# A nanobody against a RES domain-containing protein

The target was a RES domain-containing protein from a Deltaproteobacteria bacterium, and the binder a 120-residue nanobody.

Target sequence: MIRAWRIVNARNTTTAFSGDGSRRSGGRWNSRGYRAVYLADSLALATLEVMVHGVSYATLQNYVCIVATIPKKIIQEVDLKSLPRNWQDDLPPAEVRELGDRWLNEQKSAALKVPSAVIPVEFNYVLNPRHKDFRKIEIAEPLSLVFDKRLFGPRQY

Starting nanobody: QVQLVETGGGLVQAGGSLRLSCAASGNISSVFAIGWFRQAPGKQRELVAAIMTSGGTLYADSVKGRFTISRDNTKGSVYLQMNSLKPEDTAVYYCAALELGPRTDIQIYWGRGTQVTVSS

The two are predicted to dock like this:
């Protein structure tokens, strides 16, 4: 079993694992029209990724994190040697999306382990919510992402 | 219990360089990253660059290729080398330490900030 992390706006918790966001807009590893769910292998990486893409600290308190526990045996791994050399670009070549689209279409596994474009020696996970093994993934209740305890003294409520 | 002290801000001409320093002290055992945020007047504070305890680095798109974050593990200091500065880089720059809380929450400790002004 491995743990992976997804950060979403608190208003979107009920749809966080539907893949609807990636279906509408695509992602690094999927074209528009495909349902995929993106997770990081650590909370630290997930948090920094949203912040470098413009989520300010002030708005981060509107976000929650959700832990998914994934059986190792339903995880396939991308062959790093098969990636184009510019796969990390902000606008990656279409071959990256096409690799993910093929994996989704062929229903090869419920989870795909991919390198992080931010820190390539670390990994992210792409989930296929339409795969039969998706039900084997345990999705925890959302947790608050940020507390600012400096504004409050010790109180019992 | 984390204290952060920034140095190295100032006035510089466009195209110039500055190096910011952040000295971190106190109980940093749960700190997973140290980063630089900036805030221009009337704008929200934004992450510019971060270095993780794992050694990984992250940069905002607006500074990639121009700014470099690094760490001196001996002193516990974090540096931001800022090259090819533009007037748009003018802001107060804050060192911040990001800590994992006991309930998987994120806590941020802020330095006092240092002014960077880039003249055209």
């Amino acid at each position: 079993m491995i743990r992976a992390w997804r950060i979403v706006n608190a208003r979107n918790t009920t749809t966080a694992f539907s893949g609807d966001g990636s279906r509408r807009s695509g992602g690094r590893w999927n074209s528009r029209g495909y349902r995929a769910v993106y997770l990081a292998d650590s909370l630290a990486l997930a948090t920094l990724e949203v912040m470098v893409h413009g989520v300010s600290y002030a708005t981060l308190q509107n976000y929650v994190c959700i832990v998914a526990t994934i059986p190792k045996k339903i995880i396939q791994e991308v062959d790093l040697k098969s990636l184009p050399r510019n796969w990390q670009d902000d606008l990656p070549p279409a071959e990256v999306r096409e690799l993910g689209d093929r994996w989704l279409n062929e229903q090869k596994s419920a989870a795909l382990k991919v390198p992080s474009a931010v820190i390539p020696v670390e990994f992210n996970y792409v989930l296929n919510p339409r795969h039969k093994d998706f039900r084997k993934i345990e999705i925890a209740e959302p947790l608050s992402l940020v507390f600012d305890k400096r504004l409050f003294g010790p109180r019992q409520y | 219990q984390v204290q952060l002290v920034e140095t190295g801000g100032g006035l510089v001409q466009a195209g110039g360089s500055l190096r910011l320093s952040c000295a971190a002290s106190g109980n940093i055992s749960s700190v997973f990253a140290i980063g630089w945020f900036r805030q221009a007047p009337g704008k929200q504070r934004e992450l510019v660059a971060a270095i993780m305890t794992s050694g990984g680095t992250l940069y905002a798109d607006s500074v990639k290729g121009r700014f470099t974050i690094s760490r001196d593990n001996t002193k516990g200091s974090v540096y931001l080398q800022m090259n090819s500065l533009k007037p748009e880089d003018t802001a107060v720059y804050y060192c911040a330490a990001l800590e994992l809380g006991p309930r998987t929450d994120i806590q941020i400790y802020w330095g006092r900030g240092t002014q960077v002004t880039v003249s055209s």

The site combined a largely nonpolar helical surface (target L43, A44, L48, M51, V52 and Y57) with loops carrying V118, I119, E122 and residues 143–147. The nanobody approached it with all three CDR loops and part of its framework. Numbering runs sequentially along each chain and follows no antibody scheme.

All structures and binding outcomes here were computed, and none was measured. Each candidate was made from the best design so far, the incumbent, and compared with it.

## CDR2 and the CDR3 stem

The first candidate carried L58→A in CDR2, and predicted affinity increased. Leucine had rested against target L48, V52 and V118, whereas alanine touched I119 instead. A small side chain may have let the loop settle more comfortably against this nonpolar patch. The candidate became the incumbent.

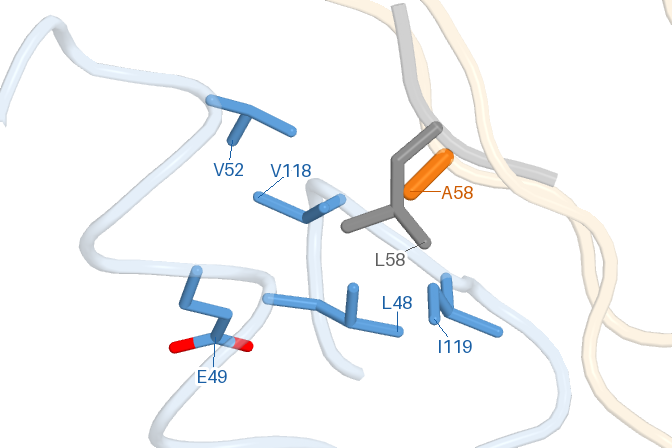
L58→A near target L48, V52, V118 and I119, with the old side chain gray, the new one orange and target residues blue. Here and below, any dashes link polar atoms that lie close in one sampled model; the text counts only contacts that most of the models share.

Pairing T57→W in CDR2 with I108→Y in CDR3 reduced predicted binding sharply. Binder T57 had only grazed target V118 and I119, while I108 had lain against target Y57. With both enlarged to aromatics, no reliable complex emerged. Crowding was plausible at either position, and both swaps were dropped.

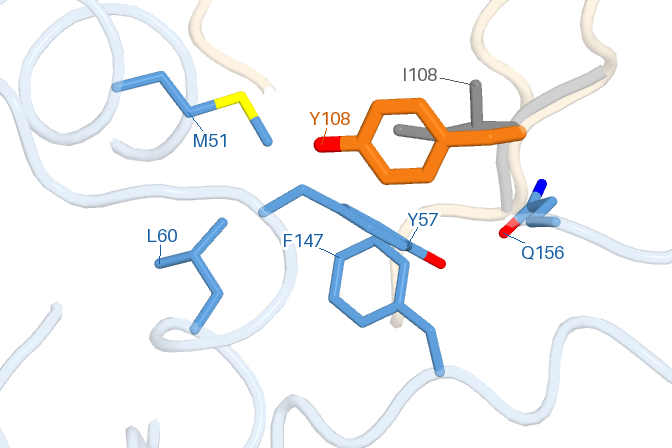
I108→Y overlaid on the earlier pose, near target M51, Y57 and F147.

The CDR3 swaps Q107→W and I108→S were computed to be strongly unfavorable. Q107 had made no lasting target contact, and a small, polar serine would offer target Y57 less nonpolar surface than isoleucine. The binding mode became uncertain, however, and the two effects could not be separated. Neither swap was kept.

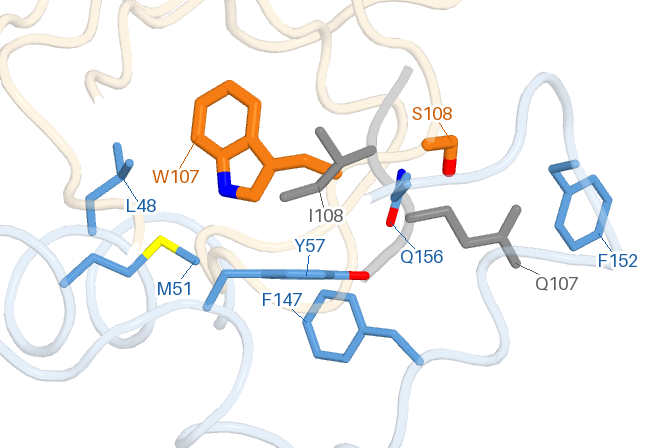
Q107→W and I108→S overlaid on the earlier pose, near target M51, Y57, F147 and F152.

With M52→R alone in CDR2, predicted affinity decreased steeply. Methionine had covered target L48 and I119, and the arginine variant could not be placed with confidence. The longer, charged side chain may have been hard to accommodate in this incumbent, which kept its methionine.

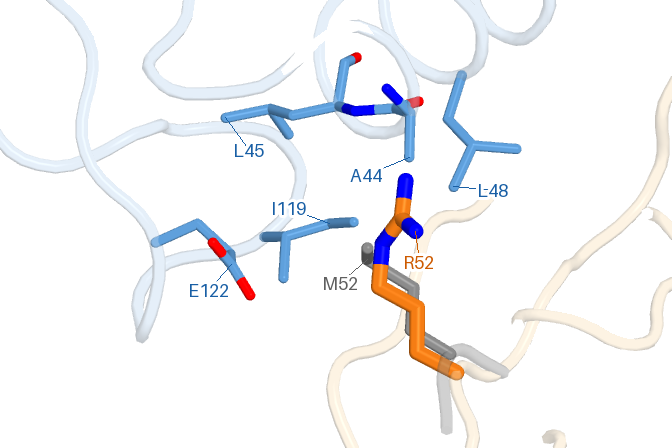
M52→R overlaid on the earlier pose, near target L48, I119 and E122.

For L98→A with I108→E, both in CDR3, the predicted effect was strongly negative. L98 had brushed target L48, and I108 had met target Y57. The pair removed nonpolar bulk and brought a charge to a greasy surface, either of which might explain why no dependable pose was found. Both swaps were discarded.

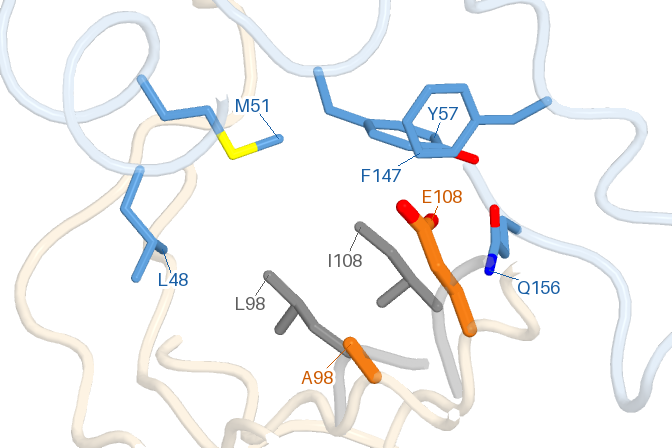
L98→A and I108→E overlaid on the earlier pose, near target L48, M51 and Y57.

## The rim and the nonpolar patch

Y109→L in CDR3 left predicted binding essentially unchanged. Tyrosine had leaned on target F152, while leucine only skimmed G153, and binder T104 gained a contact with target W5. The aromatic contact appeared dispensable or easily offset. The incumbent stood.

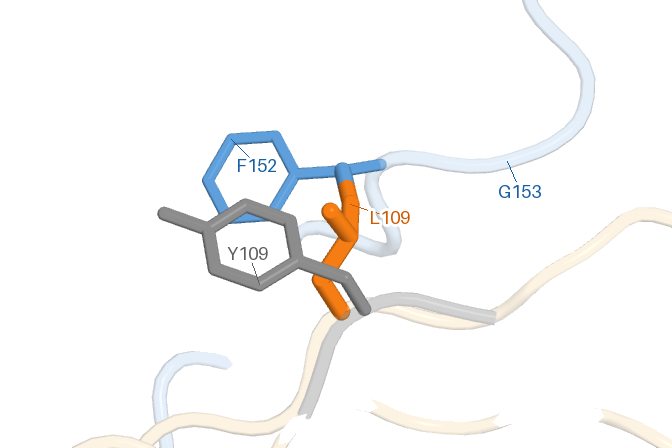
Y109→L beside target F152 and G153.

A58→I in CDR2 was computed to be unfavorable. Isoleucine traded alanine's contact with target I119 for the trio that leucine had touched, L48, V52 and V118, and binder M52 reached target E122. Both larger side chains had now fared worse than alanine, suggesting limited room here: touching more residues need not mean fitting better. Alanine stayed.

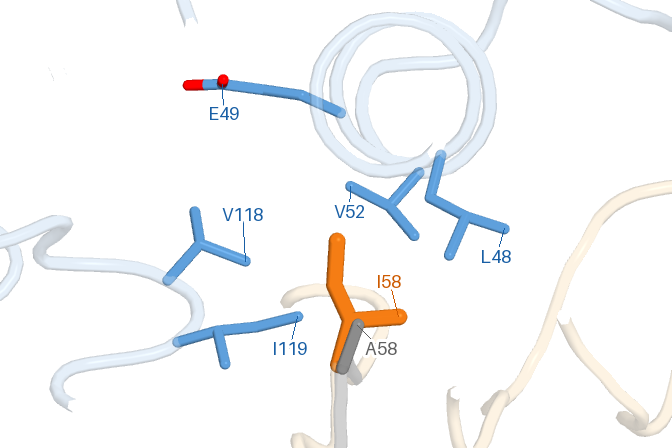
A58→I among target L48, V52, V118 and I119.

## CDR3 along the target's loop

D105→F in CDR3 improved predicted binding. Aspartate had hardly reached target V146, whereas phenylalanine lay against both V146 and D148. Binder Q107 also gained contact with D148, and M52 with target E122. Covering the valine could have helped, as could removing a negative charge near the acidic D148. This candidate became the incumbent.

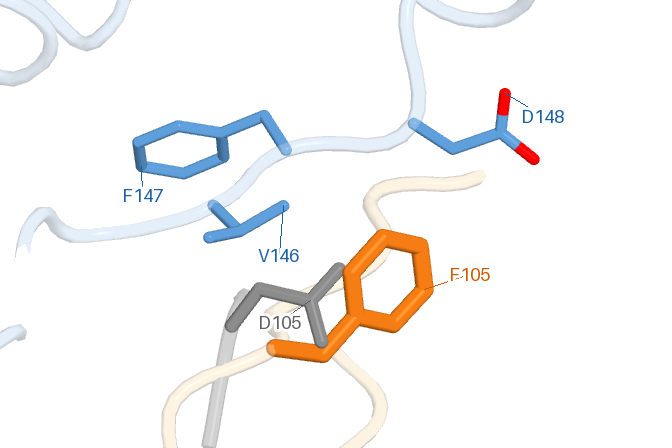
D105→F alongside target V146, F147 and D148.

Predicted affinity decreased with I108→P. Isoleucine had nestled against target Y57 and F147, but proline met D148, R150 and L151 in a shifted pose. Binder R45 gained a backbone hydrogen bond with target F152, M52 reached target A44, and T104 moved from target L143 to L145. Meanwhile, binder Q44 lost its hydrogen bond and contact with target S56. As a lone swap, this suggested that isoleucine helped hold the nanobody's orientation, and it was retained.

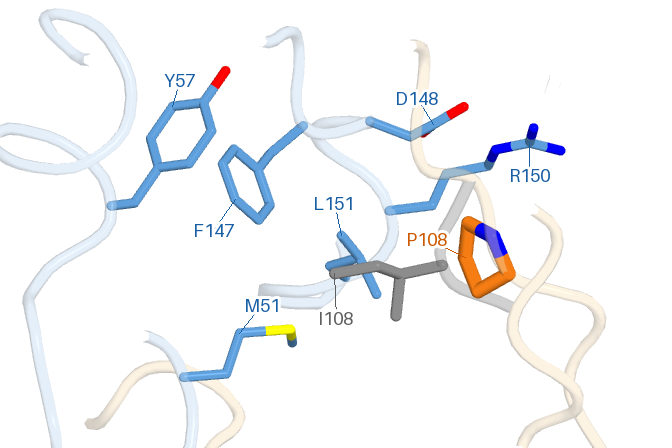
I108→P with target Y57, F147, D148, R150 and L151.

Combining M52→N with I108→W had a large negative predicted effect. Methionine had spanned target L48, I119 and E122, and isoleucine had contacted Y57 and F147. Asparagine is shorter and more polar than the residue it replaced, and tryptophan much bulkier, but without a trustworthy pose neither could be singled out. The pair was rejected.

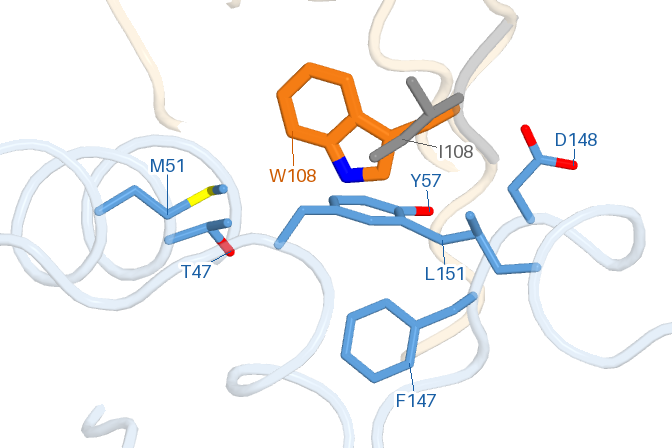
I108→W near target M51, Y57, F147 and L151.

## CDR1 and the neighboring loops

F32→I in CDR1 greatly reduced predicted binding. Phenylalanine had touched target A44 and L48, while isoleucine reached only A44. In CDR3, I106 also lost its backbone hydrogen bond with target V146, and Q107 its contact with D148. The ring may therefore have supported the seating of the wider interface. F32 remained.

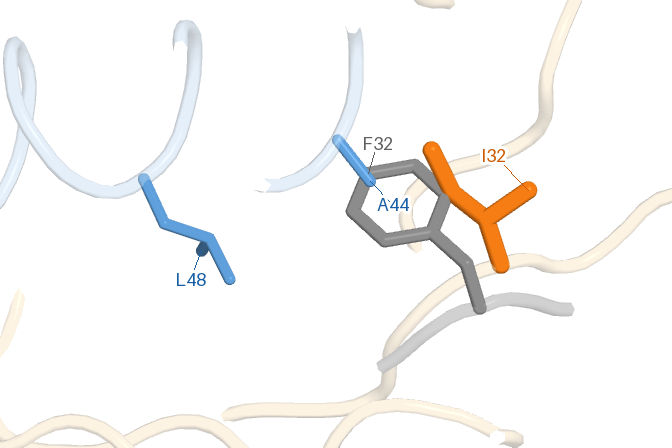
F32→I beside target A44 and L48.

Together, S54→G in CDR2 and F105→T in CDR3 increased predicted affinity. Glycine gave up serine's hydrogen bond to target E122, and threonine kept the contact with target V146 but not D148. These losses did not explain the gain, and neither swap could be credited alone. Still, the result suggested that position 105 needed no aromatic ring. Both swaps entered the incumbent.

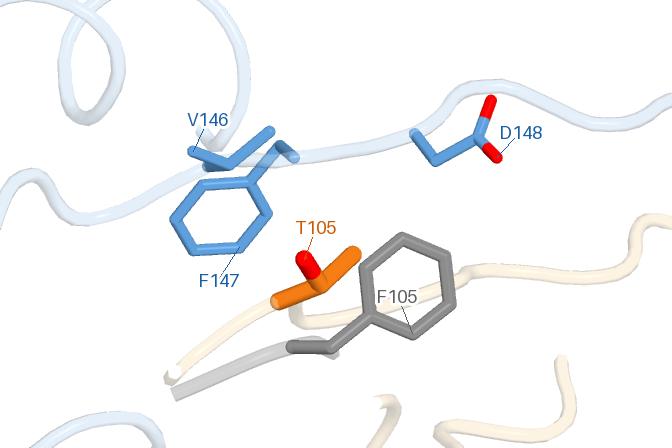
F105→T alongside target V146, F147 and D148.

F32→L was computed to be highly unfavorable. In place of the complex with phenylalanine against target A44 and L48, no convincing arrangement was found. With two aliphatic replacements faring badly, the ring's reach or flat shape seemed to matter beyond hydrophobicity alone. Phenylalanine was kept.

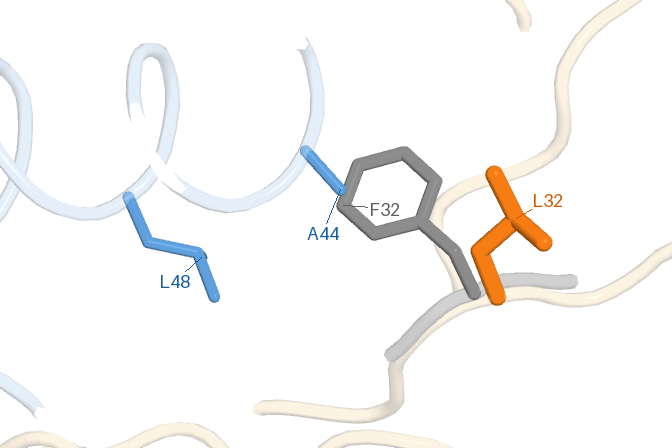
F32→L overlaid on the earlier pose, beside target A44 and L48.

The predicted effect of R103→K in CDR3 was about neutral. Arginine had made only glancing contact with target S144, and lysine made no consistent contact. This was unsurprising for a charge-preserving swap at the periphery, and the incumbent was unchanged.

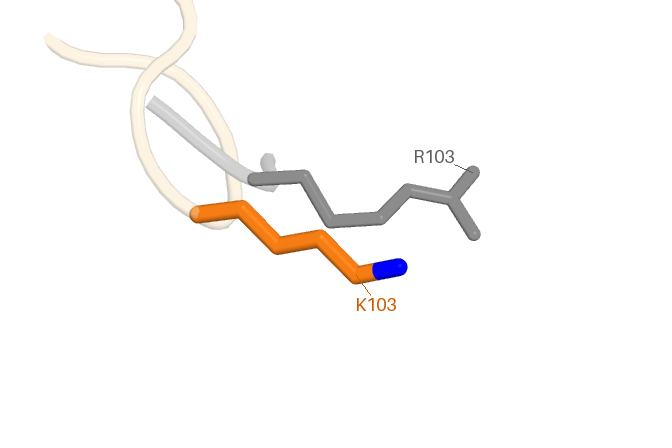
R103→K, with no target residue close enough to be drawn.

## Around target L48 and E122

With M52→R in CDR2 and L98→F in CDR3, predicted binding improved. Arginine kept methionine's contacts with target L48 and I119 and formed a salt bridge with E122. Phenylalanine settled against L48, where leucine had only brushed L48 and M51. CDR3 also rearranged: T105 touched target L145 and I106 formed a backbone hydrogen bond with it, while T104 lost its contact with target C65 and its hydrogen bonds to the backbone of S144 and V146.

Arginine's nonpolar stem and charged tip seemed suited to a greasy patch bordered by glutamate. Yet the same swap alone had sharply reduced predicted affinity, so its value apparently depended on context, perhaps F98 or the intervening changes at 54 and 105. Both swaps were kept.

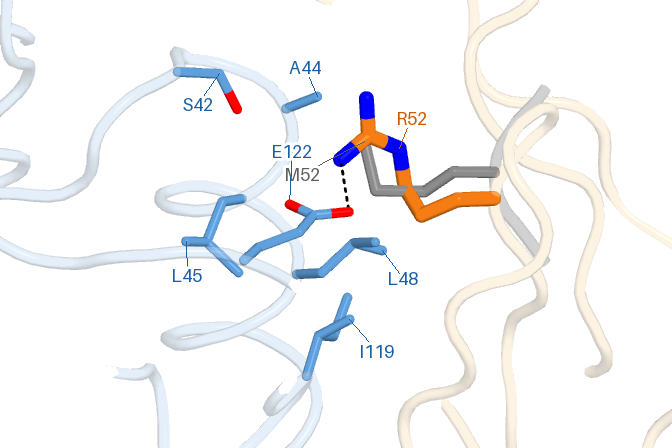
M52→R among target A44, L48, I119 and E122.

## What this target wants

That last candidate was the best overall, with a confidently modelled interface and far higher predicted affinity than the start. It carried M52→R, S54→G, L58→A, L98→F and D105→T.

Final nanobody: QVQLVETGGGLVQAGGSLRLSCAASGNISSVFAIGWFRQAPGKQRELVAAIRTGGGTAYADSVKGRFTISRDNTKGSVYLQMNSLKPEDTAVYYCAAFELGPRTTIQIYWGRGTQVTVSS

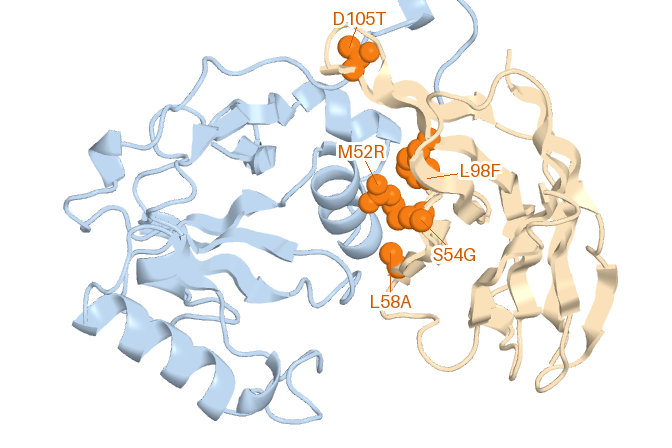
The final complex, with the target pale blue, the binder pale orange and side chains that differ from the start as orange spheres.

The predictions favored nonpolar coverage of the target's helical surface. Binder F32 met target A44, F98 and A50 met L48, L100 and I106 met L43, and I108 met M51 and Y57. Framework F37, L47 and W110 extended that coverage over target M51, V52 and Y57, although they were never varied. Polar links ran from binder Q44 to target S56, from K64 to D90, and from the backbone of I106 to that of L145.

Among the binder positions tested, the predictions favored phenylalanine at 32, isoleucine at 108, a small residue at 58 and an uncharged one at 105. Arginine at 52, bridging to target E122, was favored only in the design that also held F98, G54 and T105. Positions 103 and 109 tolerated the swaps tried. The predictions argued against aliphatic replacements for F32, bulk at 58 and disturbing I108, although only proline was tested there in isolation.